Shaping a minibinder against a Caldisericota ribonuclease

A tyrosine sits among leucine, isoleucine and lysine side chains on a helical stretch of the target, a ribonuclease from Caldisericota. This stretch and a neighbouring strand form the site considered here. All structures and effects described are predictions, and none comes from measurement.

The target sequence is: MLEIYTDGASRGNPGESAISSVFVLDAKIIYVMSESIGIATNNVAEYKAILKSMEEARRRNFKSVSFFSDSLLVVSQLNGIYKVKSKDLFTLYEEVKNLEKEFESVSFVHVARETKFIKIADYLCTLILGPK

The starting binder, of 64 residues, is: QKRLVRGGRLHIDGPENQLEKLEEMIKMVKTPEFKKEFGKETSESLLKVLEEQKEEVRRRRRRQ

The predicted pose of the binder on its target:
Amino acid sequence: MLEIYTDGASRGNPGESAISSVFVLDAKIIYVMSESIGIATNNVAEYKAILKSMEEARRRNFKSVSFFSDSLLVVSQLNGIYKVKSKDLFTLYEEVKNLEKEFESVSFVHVARETKFIKIADYLCTLILGPK
Amino acid sequence: QKRLVRGGRLHIDGPENQLEKLEEMIKMVKTPEFKKEFGKETSESLLKVLEEQKEEVRRRRRRQ
């Protein structure tokens, strides 16, 4: 159904960070977003990319969505496979889980960094942050 | 050894530069390098979306 490919990037850990996402419906890009989020860790950026994209999907009245991320940690935490021990990450985890309740179906899927739409999301973050 | 000279920070949802950021994305998508990496179909699809989003921003600003 709706697929959202996200990226969270930091220049340093913590460092200047950006988030991006690529919305895909029926194998076509239908929307993209990207923004600076200030100083954050990589994992905080990855969580915020998912959260902000979920907020936008809700605003657009999508009821079912699959999120795709190259962060095994974040995907595993959101799927209940790993515990969230960090206080900063737990706050974001809770926000995602609460927003998830407003959807009929949400899934979180780990994908390779070389995935086409993940690479596009990375380019969007690079436009914000400058060259790596 | 080559330095990237285009860098710059973009704020798609930022208060001041939304149109400028969309225009930078459009320039990136039009490069031969982008088309070579992602293919013609993906590049054209993304370009269409970016142009539509740019026009939507222009309409919102006219409405205040």
């Amino acid at each position: 159904m709706l697929e959202i490919y996200t990226d969270g990037a930091s220049r340093g850990n913590p460092g200047e960070s950006a988030i991006s996402s690529v919305f895909v419906l029926d194998a076509k890009i239908i929307y993209v977003m990207s923004e600076s989020i200030g100083i954050a860790t990589n994992n905080v950026a990855e969580y915020k990319a998912i959260l902000k994209s979920m907020e936008e999907a809700r605003r657009r009245n999508f009821k079912s969505v699959s999120f795709f991320s190259d962060s095994l940690l974040v995907v595993s935490q959101l799927n209940g496979i790993y515990k969230v021990k960090s206080k900063d990450l737990f706050t974001l985890y809770e926000e995602v889980k609460n927003l998830e309740k407003e959807f009929e179906s949400v899934s979180f899927v780990h994908v390779a960094r070389e995935t086409k739409f993940i690479k596009i999301a990375d380019y969007l973050c690079t436009l914000i942050l400058g060259p790596k | 050894q080559k330095r990237l000279v285009r860098g710059g920070r973009l704020h798609i949802d930022g208060p001041e530069n939304q149109l400028e950021k969309l225009e930078e994305m459009i320039k990136m998508v039009k490069t031969p390098e982008f088309k070579k990496e992602f293919g013609k179909e993906t590049s054209e699809s993304l370009l269409k979306v970016l142009e539509e989003q740019k026009e939507e921003v222009r309409r919102r600003r006219r409405r205040q």

The binder's first two helices meet the target's helical stretch, and its third lies along the strand. Each mutant is made from, and compared with, the current lead, initially this starting design.

The first mutant changes leucine 4 to alanine, aspartate 13 to threonine and leucine 46 to serine. Only Leu46 has steady target partners, Ile29 and Val32. The takeaway is that predicted binding deteriorates sharply, and the starting design stays. No reliable complex emerges, plausibly because small, polar serine cannot cover those hydrophobic strand residues.

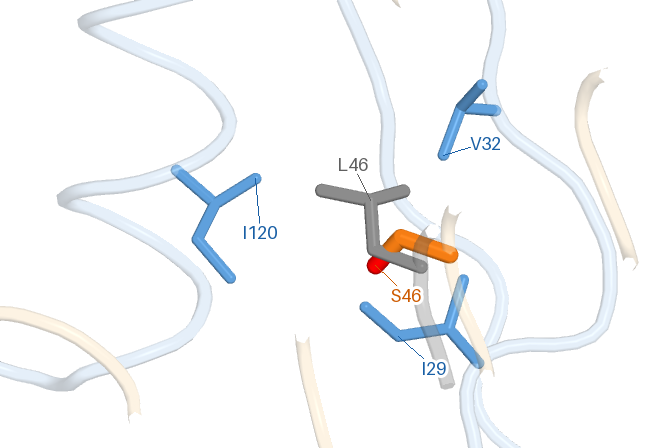
Leucine 46 to serine beside target Ile29, Val32 and Ile120, with the old side chain gray, the new one orange and target residues blue. Here and below, any dashes link polar atoms that lie close in one sampled model; the text counts only contacts that most of the models share.

Next come phenylalanine 38 to aspartate and glutamine 53 to alanine. Phe38 rests against target Lys116, Lys119, Ile120 and Tyr123, while Gln53 touches Tyr31 and hydrogen-bonds to the Val32 backbone. The pair makes the design bind far worse in the prediction, with no dependable placement. Losing aromatic packing and a hydrogen bond together probably outweighs any attraction between aspartate and the lysines.

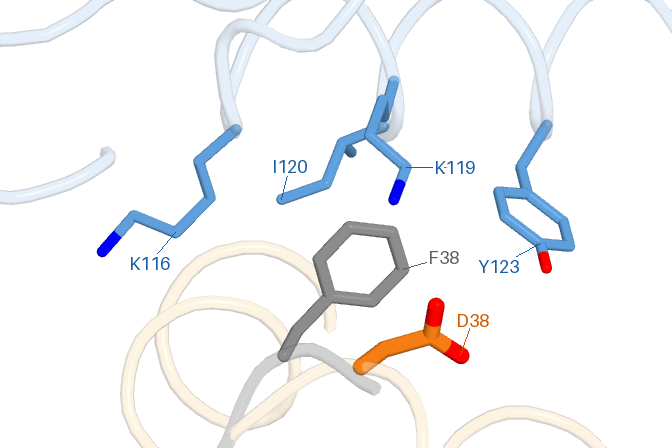
Phenylalanine 38 to aspartate, overlaid on the earlier pose, with target Lys116, Lys119, Ile120 and Tyr123.

Arginine 6 to phenylalanine and glycine 7 to aspartate alter the binder's first strand and adjoining loop, where neither residue steadily touches the target. The result is a better predicted binder, which becomes the current lead. Phe6 lies against target Ser34 and Leu124, and Asp7 grazes Ser34. The binder shifts, bringing its Lys21 and Glu24 onto target Leu127 and its Glu41 onto Lys28, while Met28 leaves Leu127 and Glu37 loses a hydrogen bond to Tyr123. The new ring may drive the gain, but its effect is not isolated.

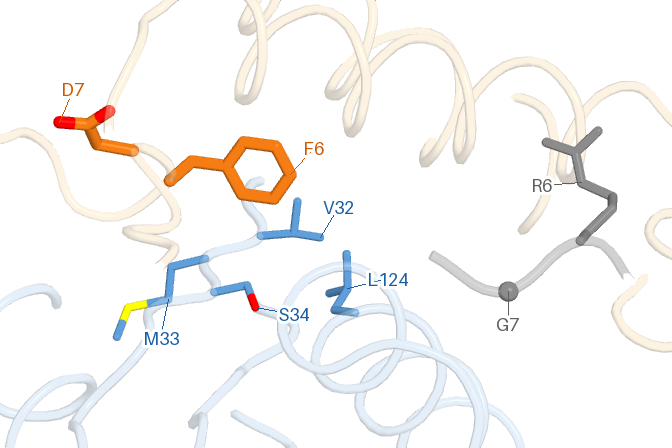
Arginine 6 to phenylalanine and glycine 7 to aspartate near target Ser34 and Leu124, with the old binder overlaid on the new pose.

Another mutant combines methionine 28 to tyrosine, phenylalanine 38 to glutamine and leucine 46 to valine. Met28 touches target Tyr123, Phe38 the patch around Ile120, and Leu46 Ile29. The combination strongly disfavors modelled binding and yields no trustworthy arrangement. Disturbing hydrophobic contacts on all three helices is a likely cause.

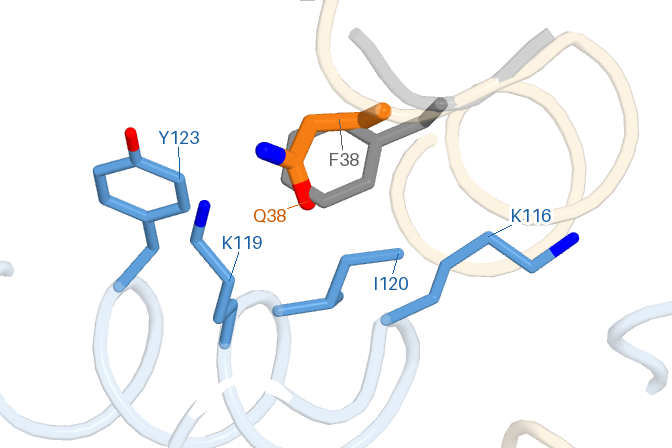
Phenylalanine 38 to glutamine, overlaid on the earlier pose, with target Lys116, Lys119, Ile120 and Tyr123.

Glutamate 37 to serine and glutamate 41 to aspartate involve, respectively, a salt bridge to target Lys119 and a contact with Lys28. Here predicted binding deteriorates greatly. The binder moves, and neither replacement holds a steady contact. Since aspartate keeps the charge, reach seems to matter for meeting these lysines.

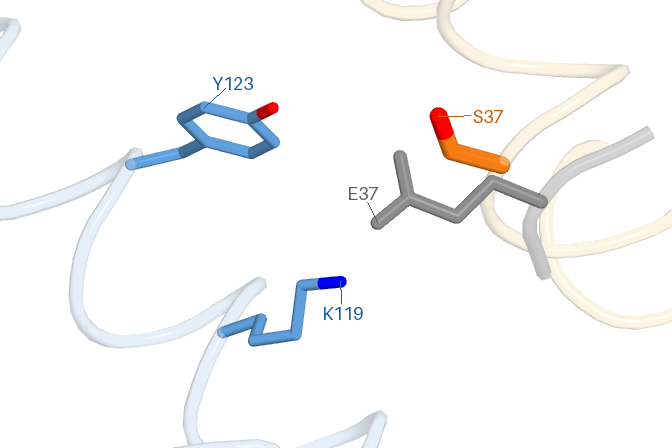
Glutamate 37 to serine beside target Lys119 and Tyr123.

Aspartate 7 to glutamine, phenylalanine 38 to glutamine and glutamine 53 to phenylalanine follow. Asp7 brushes target Ser34, Phe38 covers the Ile120 patch, and Gln53 bonds to the Val32 backbone. These changes are expected to make the design bind far worse, and no credible complex forms. Presumably glutamine cannot replace the ring's packing, nor phenylalanine the amide's hydrogen bond.

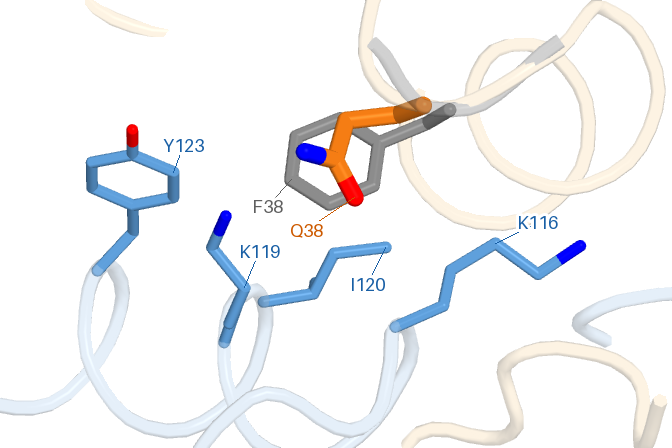
Phenylalanine 38 to glutamine among target Lys116, Lys119, Ile120 and Tyr123, superimposed on the earlier pose.

The next changes are arginine 9 to lysine, phenylalanine 34 to glutamate and serine 45 to valine. Arg9 makes a backbone hydrogen bond to target Ser36, Phe34 touches Ile120 and Tyr123, and Ser45 meets Lys28 and Ile29, bonding to the latter's backbone. The prediction is a far worse binder, of uncertain position. Placing a charge against hydrophobic surface and removing a bonding hydroxyl could both contribute.

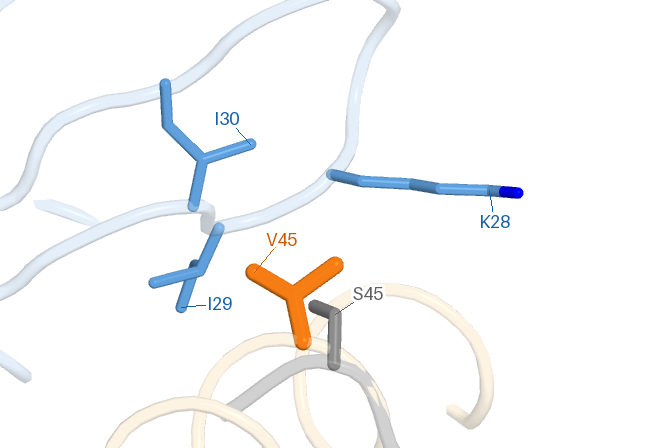
Serine 45 to valine, overlaid on the earlier pose, with target Lys28, Ile29 and Ile30.

Phenylalanine 6 to tyrosine accompanies leucine 46 to phenylalanine. Phe6 contacts target Ser34 and Leu124, and Leu46 contacts Ile29. This pairing heavily disfavors computed binding. In a shifted pose, Phe46 reaches target Ile29, Val32 and Ile120, but Tyr6 only skims Tyr31. The extra bulk or the new hydroxyl may displace the binder, so wider contact at one position need not help the whole.

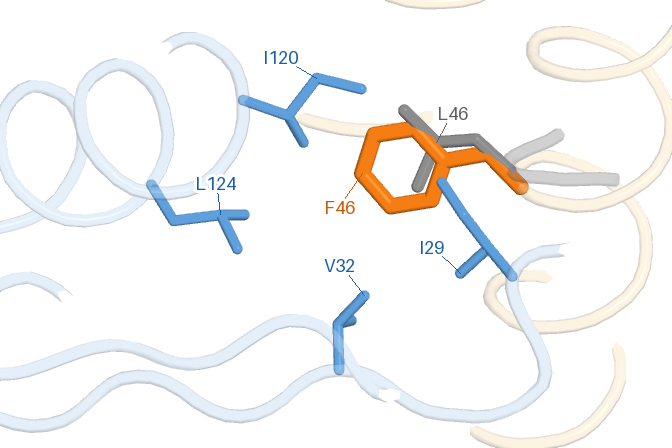
Leucine 46 to phenylalanine beside target Ile29, Val32, Ile120 and Leu124.

Lysine 21 to isoleucine comes with valine 49 to leucine. Lys21 touches target Leu127 and bonds to its backbone, while Val49 sits on Ile29, Ile30 and Tyr31. Predicted binding falls steeply, leaving no reliable pose. Isoleucine cannot make lysine's side-chain hydrogen bond, and leucine may crowd the strand.

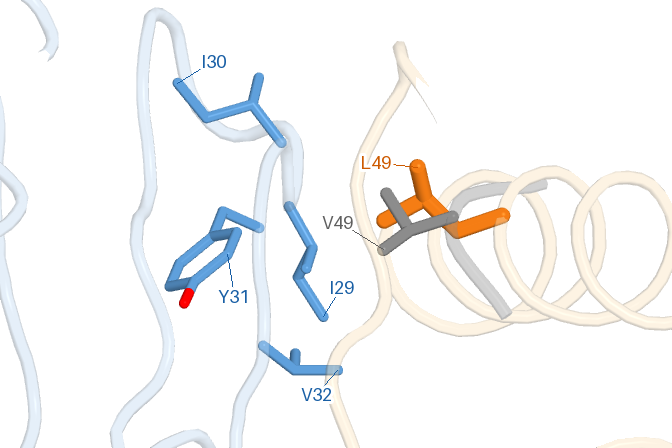
Valine 49 to leucine beside target Ile29, Ile30, Tyr31 and Val32.

Leucine 4 to tyrosine is paired with methionine 25 to glutamine. Leu4 has no lasting partner, and Met25, in the first helix, touches target Leu124. The changes make the design bind better in the model, and it becomes the current lead. Tyr4 stays uninvolved, while Gln25 hydrogen-bonds to target Ser34 and lies against Leu124 and Leu127. As the pose shifts, binder Lys21 and Glu24 leave Leu127, Lys21 bonds to the Ser34 backbone, Met28 regains Leu127, and Glu37 recovers its bond to Tyr123. Glutamine plausibly suits this boundary, offering methylenes to the leucines and an amide to the serine.

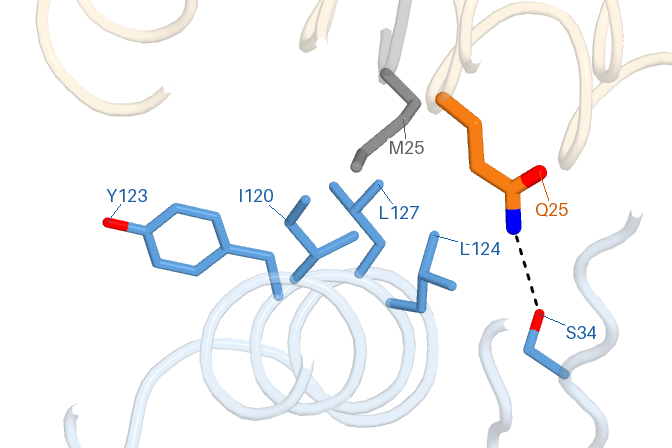
Methionine 25 to glutamine beside target Ser34, Leu124 and Leu127.

Lysine 2 to glutamate and arginine 3 to lysine affect N-terminal residues without steady target contacts. Their influence on predicted binding is roughly neutral, and the current lead stays. Neither new residue engages the target, which probably explains this, although binder Thr42 stops packing against target Lys116.

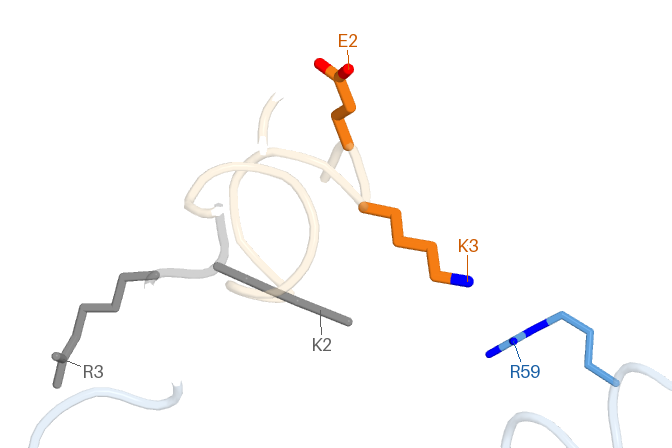
Lysine 2 to glutamate and arginine 3 to lysine with target Arg59, the old binder overlaid on the new pose.

Phenylalanine 34 to methionine and glutamine 53 to leucine come next. Phe34 meets target Ile120 and Tyr123, and Gln53 meets Tyr31 and the Val32 backbone. Computed binding deteriorates severely, with no convincing placement. Leucine's inability to keep the hydrogen bond is one likely reason, and loss of the rigid ring another.

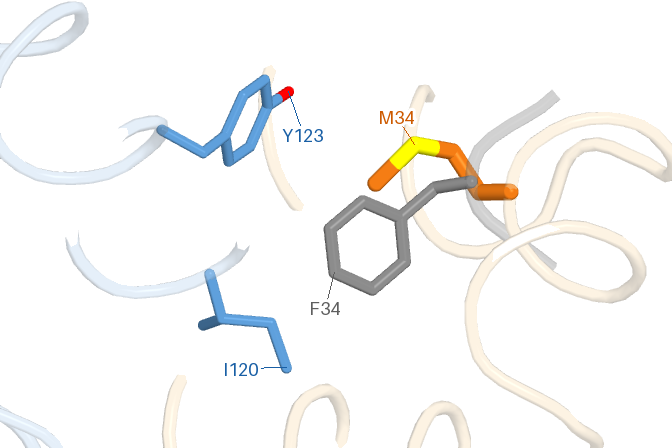
Phenylalanine 34 to methionine beside target Ile120 and Tyr123.

Another mutant carries histidine 11 to phenylalanine, asparagine 17 to tyrosine and serine 45 to asparagine. The first two lack steady contacts, and Ser45 now only brushes target Lys28 and Ile29. The design is predicted to bind better and becomes the current lead. Asn45 rests on Ile29 and hydrogen-bonds to its backbone, while the new aromatics remain unengaged and binder Phe34 leaves Ile120. The longer amide probably reaches the strand more easily, though the other changes may help indirectly.

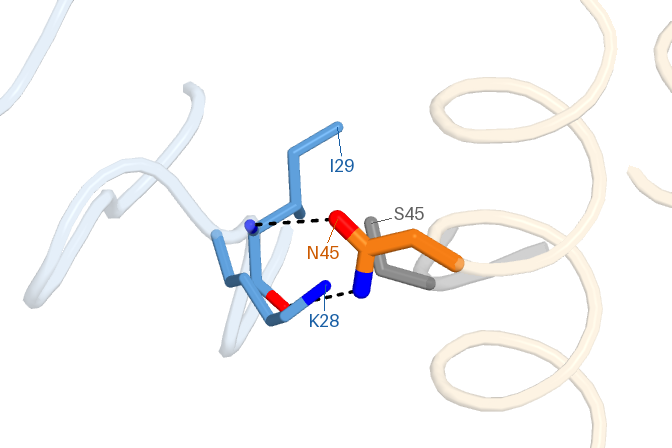
Serine 45 to asparagine beside target Lys28 and Ile29.

Arginine 9 to lysine returns, with glutamine 53 to glutamate. Arg9 now forms a salt bridge with target Glu56 and leans on Arg59, close to the like charges of Arg59 and Arg60. Gln53 still meets Tyr31 and the Val32 backbone. The outcome is a worse predicted binder. Lys9 holds no contact, Glu53 merely grazes Tyr31, and binder Val49 loses Ile29 as Phe34 regains Ile120. Lysine's shorter reach and glutamate's lack of a hydrogen-bond donor may both matter.

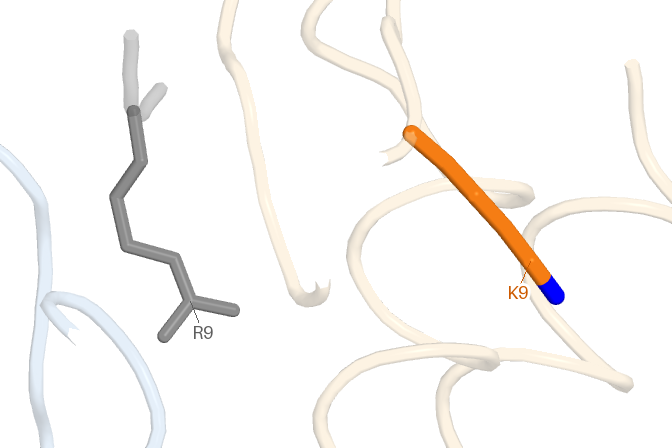
Arginine 9 to lysine, with the old binder overlaid on the new pose and no target residue near enough to draw.

Glycine 8 to leucine, arginine 9 to leucine and phenylalanine 38 to tyrosine alter a loop residue without contacts, the partner of target Glu56, and the ring on the Ile120 patch. Together they strongly disfavor predicted binding. Neither leucine engages, and Tyr38 keeps target Lys116, Lys119 and Ile120 but not Tyr123. Binder Glu37 also loses its bond to Tyr123, while Phe34 regains Ile120. The missing salt bridge and looser hold on Tyr123 plausibly share the blame.

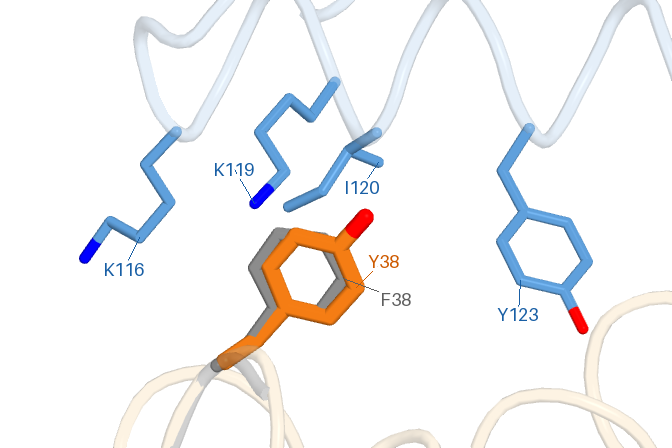
Phenylalanine 38 to tyrosine beside target Lys116, Lys119, Ile120 and Tyr123.

Arginine 9 to glutamine joins glutamine 25 to asparagine and glutamate 37 to leucine. Arg9 pairs with target Glu56, Gln25 spans Ser34, Leu124 and Leu127, and Glu37 bonds to Lys119 and Tyr123. Modelled binding deteriorates sharply. In a shifted pose, Gln9 has no steady partner, Asn25 keeps only Leu124 and Leu37 only Tyr123, while binder Leu50 reaches Val32. That packing apparently cannot repay the lost salt bridges and hydrogen bonds.

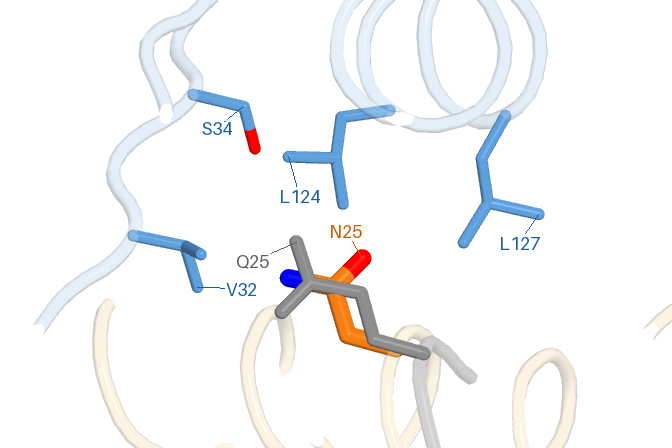
Glutamine 25 to asparagine beside target Val32, Ser34, Leu124 and Leu127.

The best design overall is therefore the thirteenth mutant, which carries Tyr4, Phe6, Asp7, Phe11, Tyr17, Gln25 and Asn45. It is predicted to bind far better than the start, through a confidently modelled interface.

Its sequence is: QKRYVFDGRLFIDGPEYQLEKLEEQIKMVKTPEFKKEFGKETSENLLKVLEEQKEEVRRRRRRQ

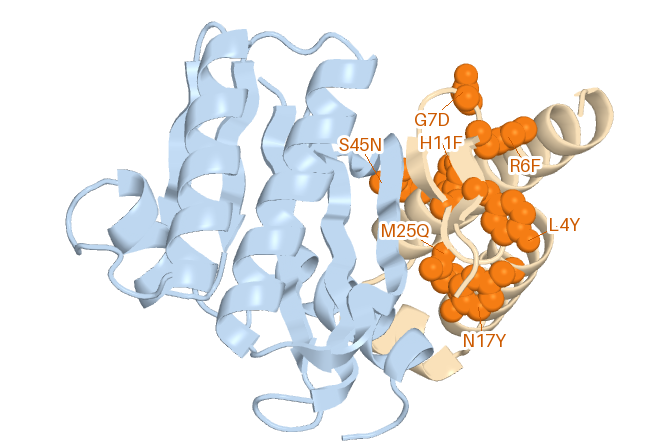
The final complex, with the target pale blue, the binder pale orange and side chains that differ from the start as orange spheres.

On the target's helical stretch, the predictions favor hydrophobic cover around Tyr123 from binder Met28, Phe34 and Phe38, the last also spanning Lys116, Lys119 and Ile120. Along the strand they favor the aliphatic Leu46 and Val49, flanked by amides at binder positions 45 and 53 that bond to the backbone of target Ile29 and Val32. Binder Gln25 links the two surfaces, and the long charged side chains of Arg9, Glu37 and Glu41 pair with target Glu56, Lys119 and Lys28, respectively.

The predictions argue against polar replacements for the binder's phenylalanines 34 and 38, resizing residues 46 and 49, removing the amide at 53, and shortening or neutralizing the salt-bridge partners. Because every mutant combines changes, each of these preferences remains an inference.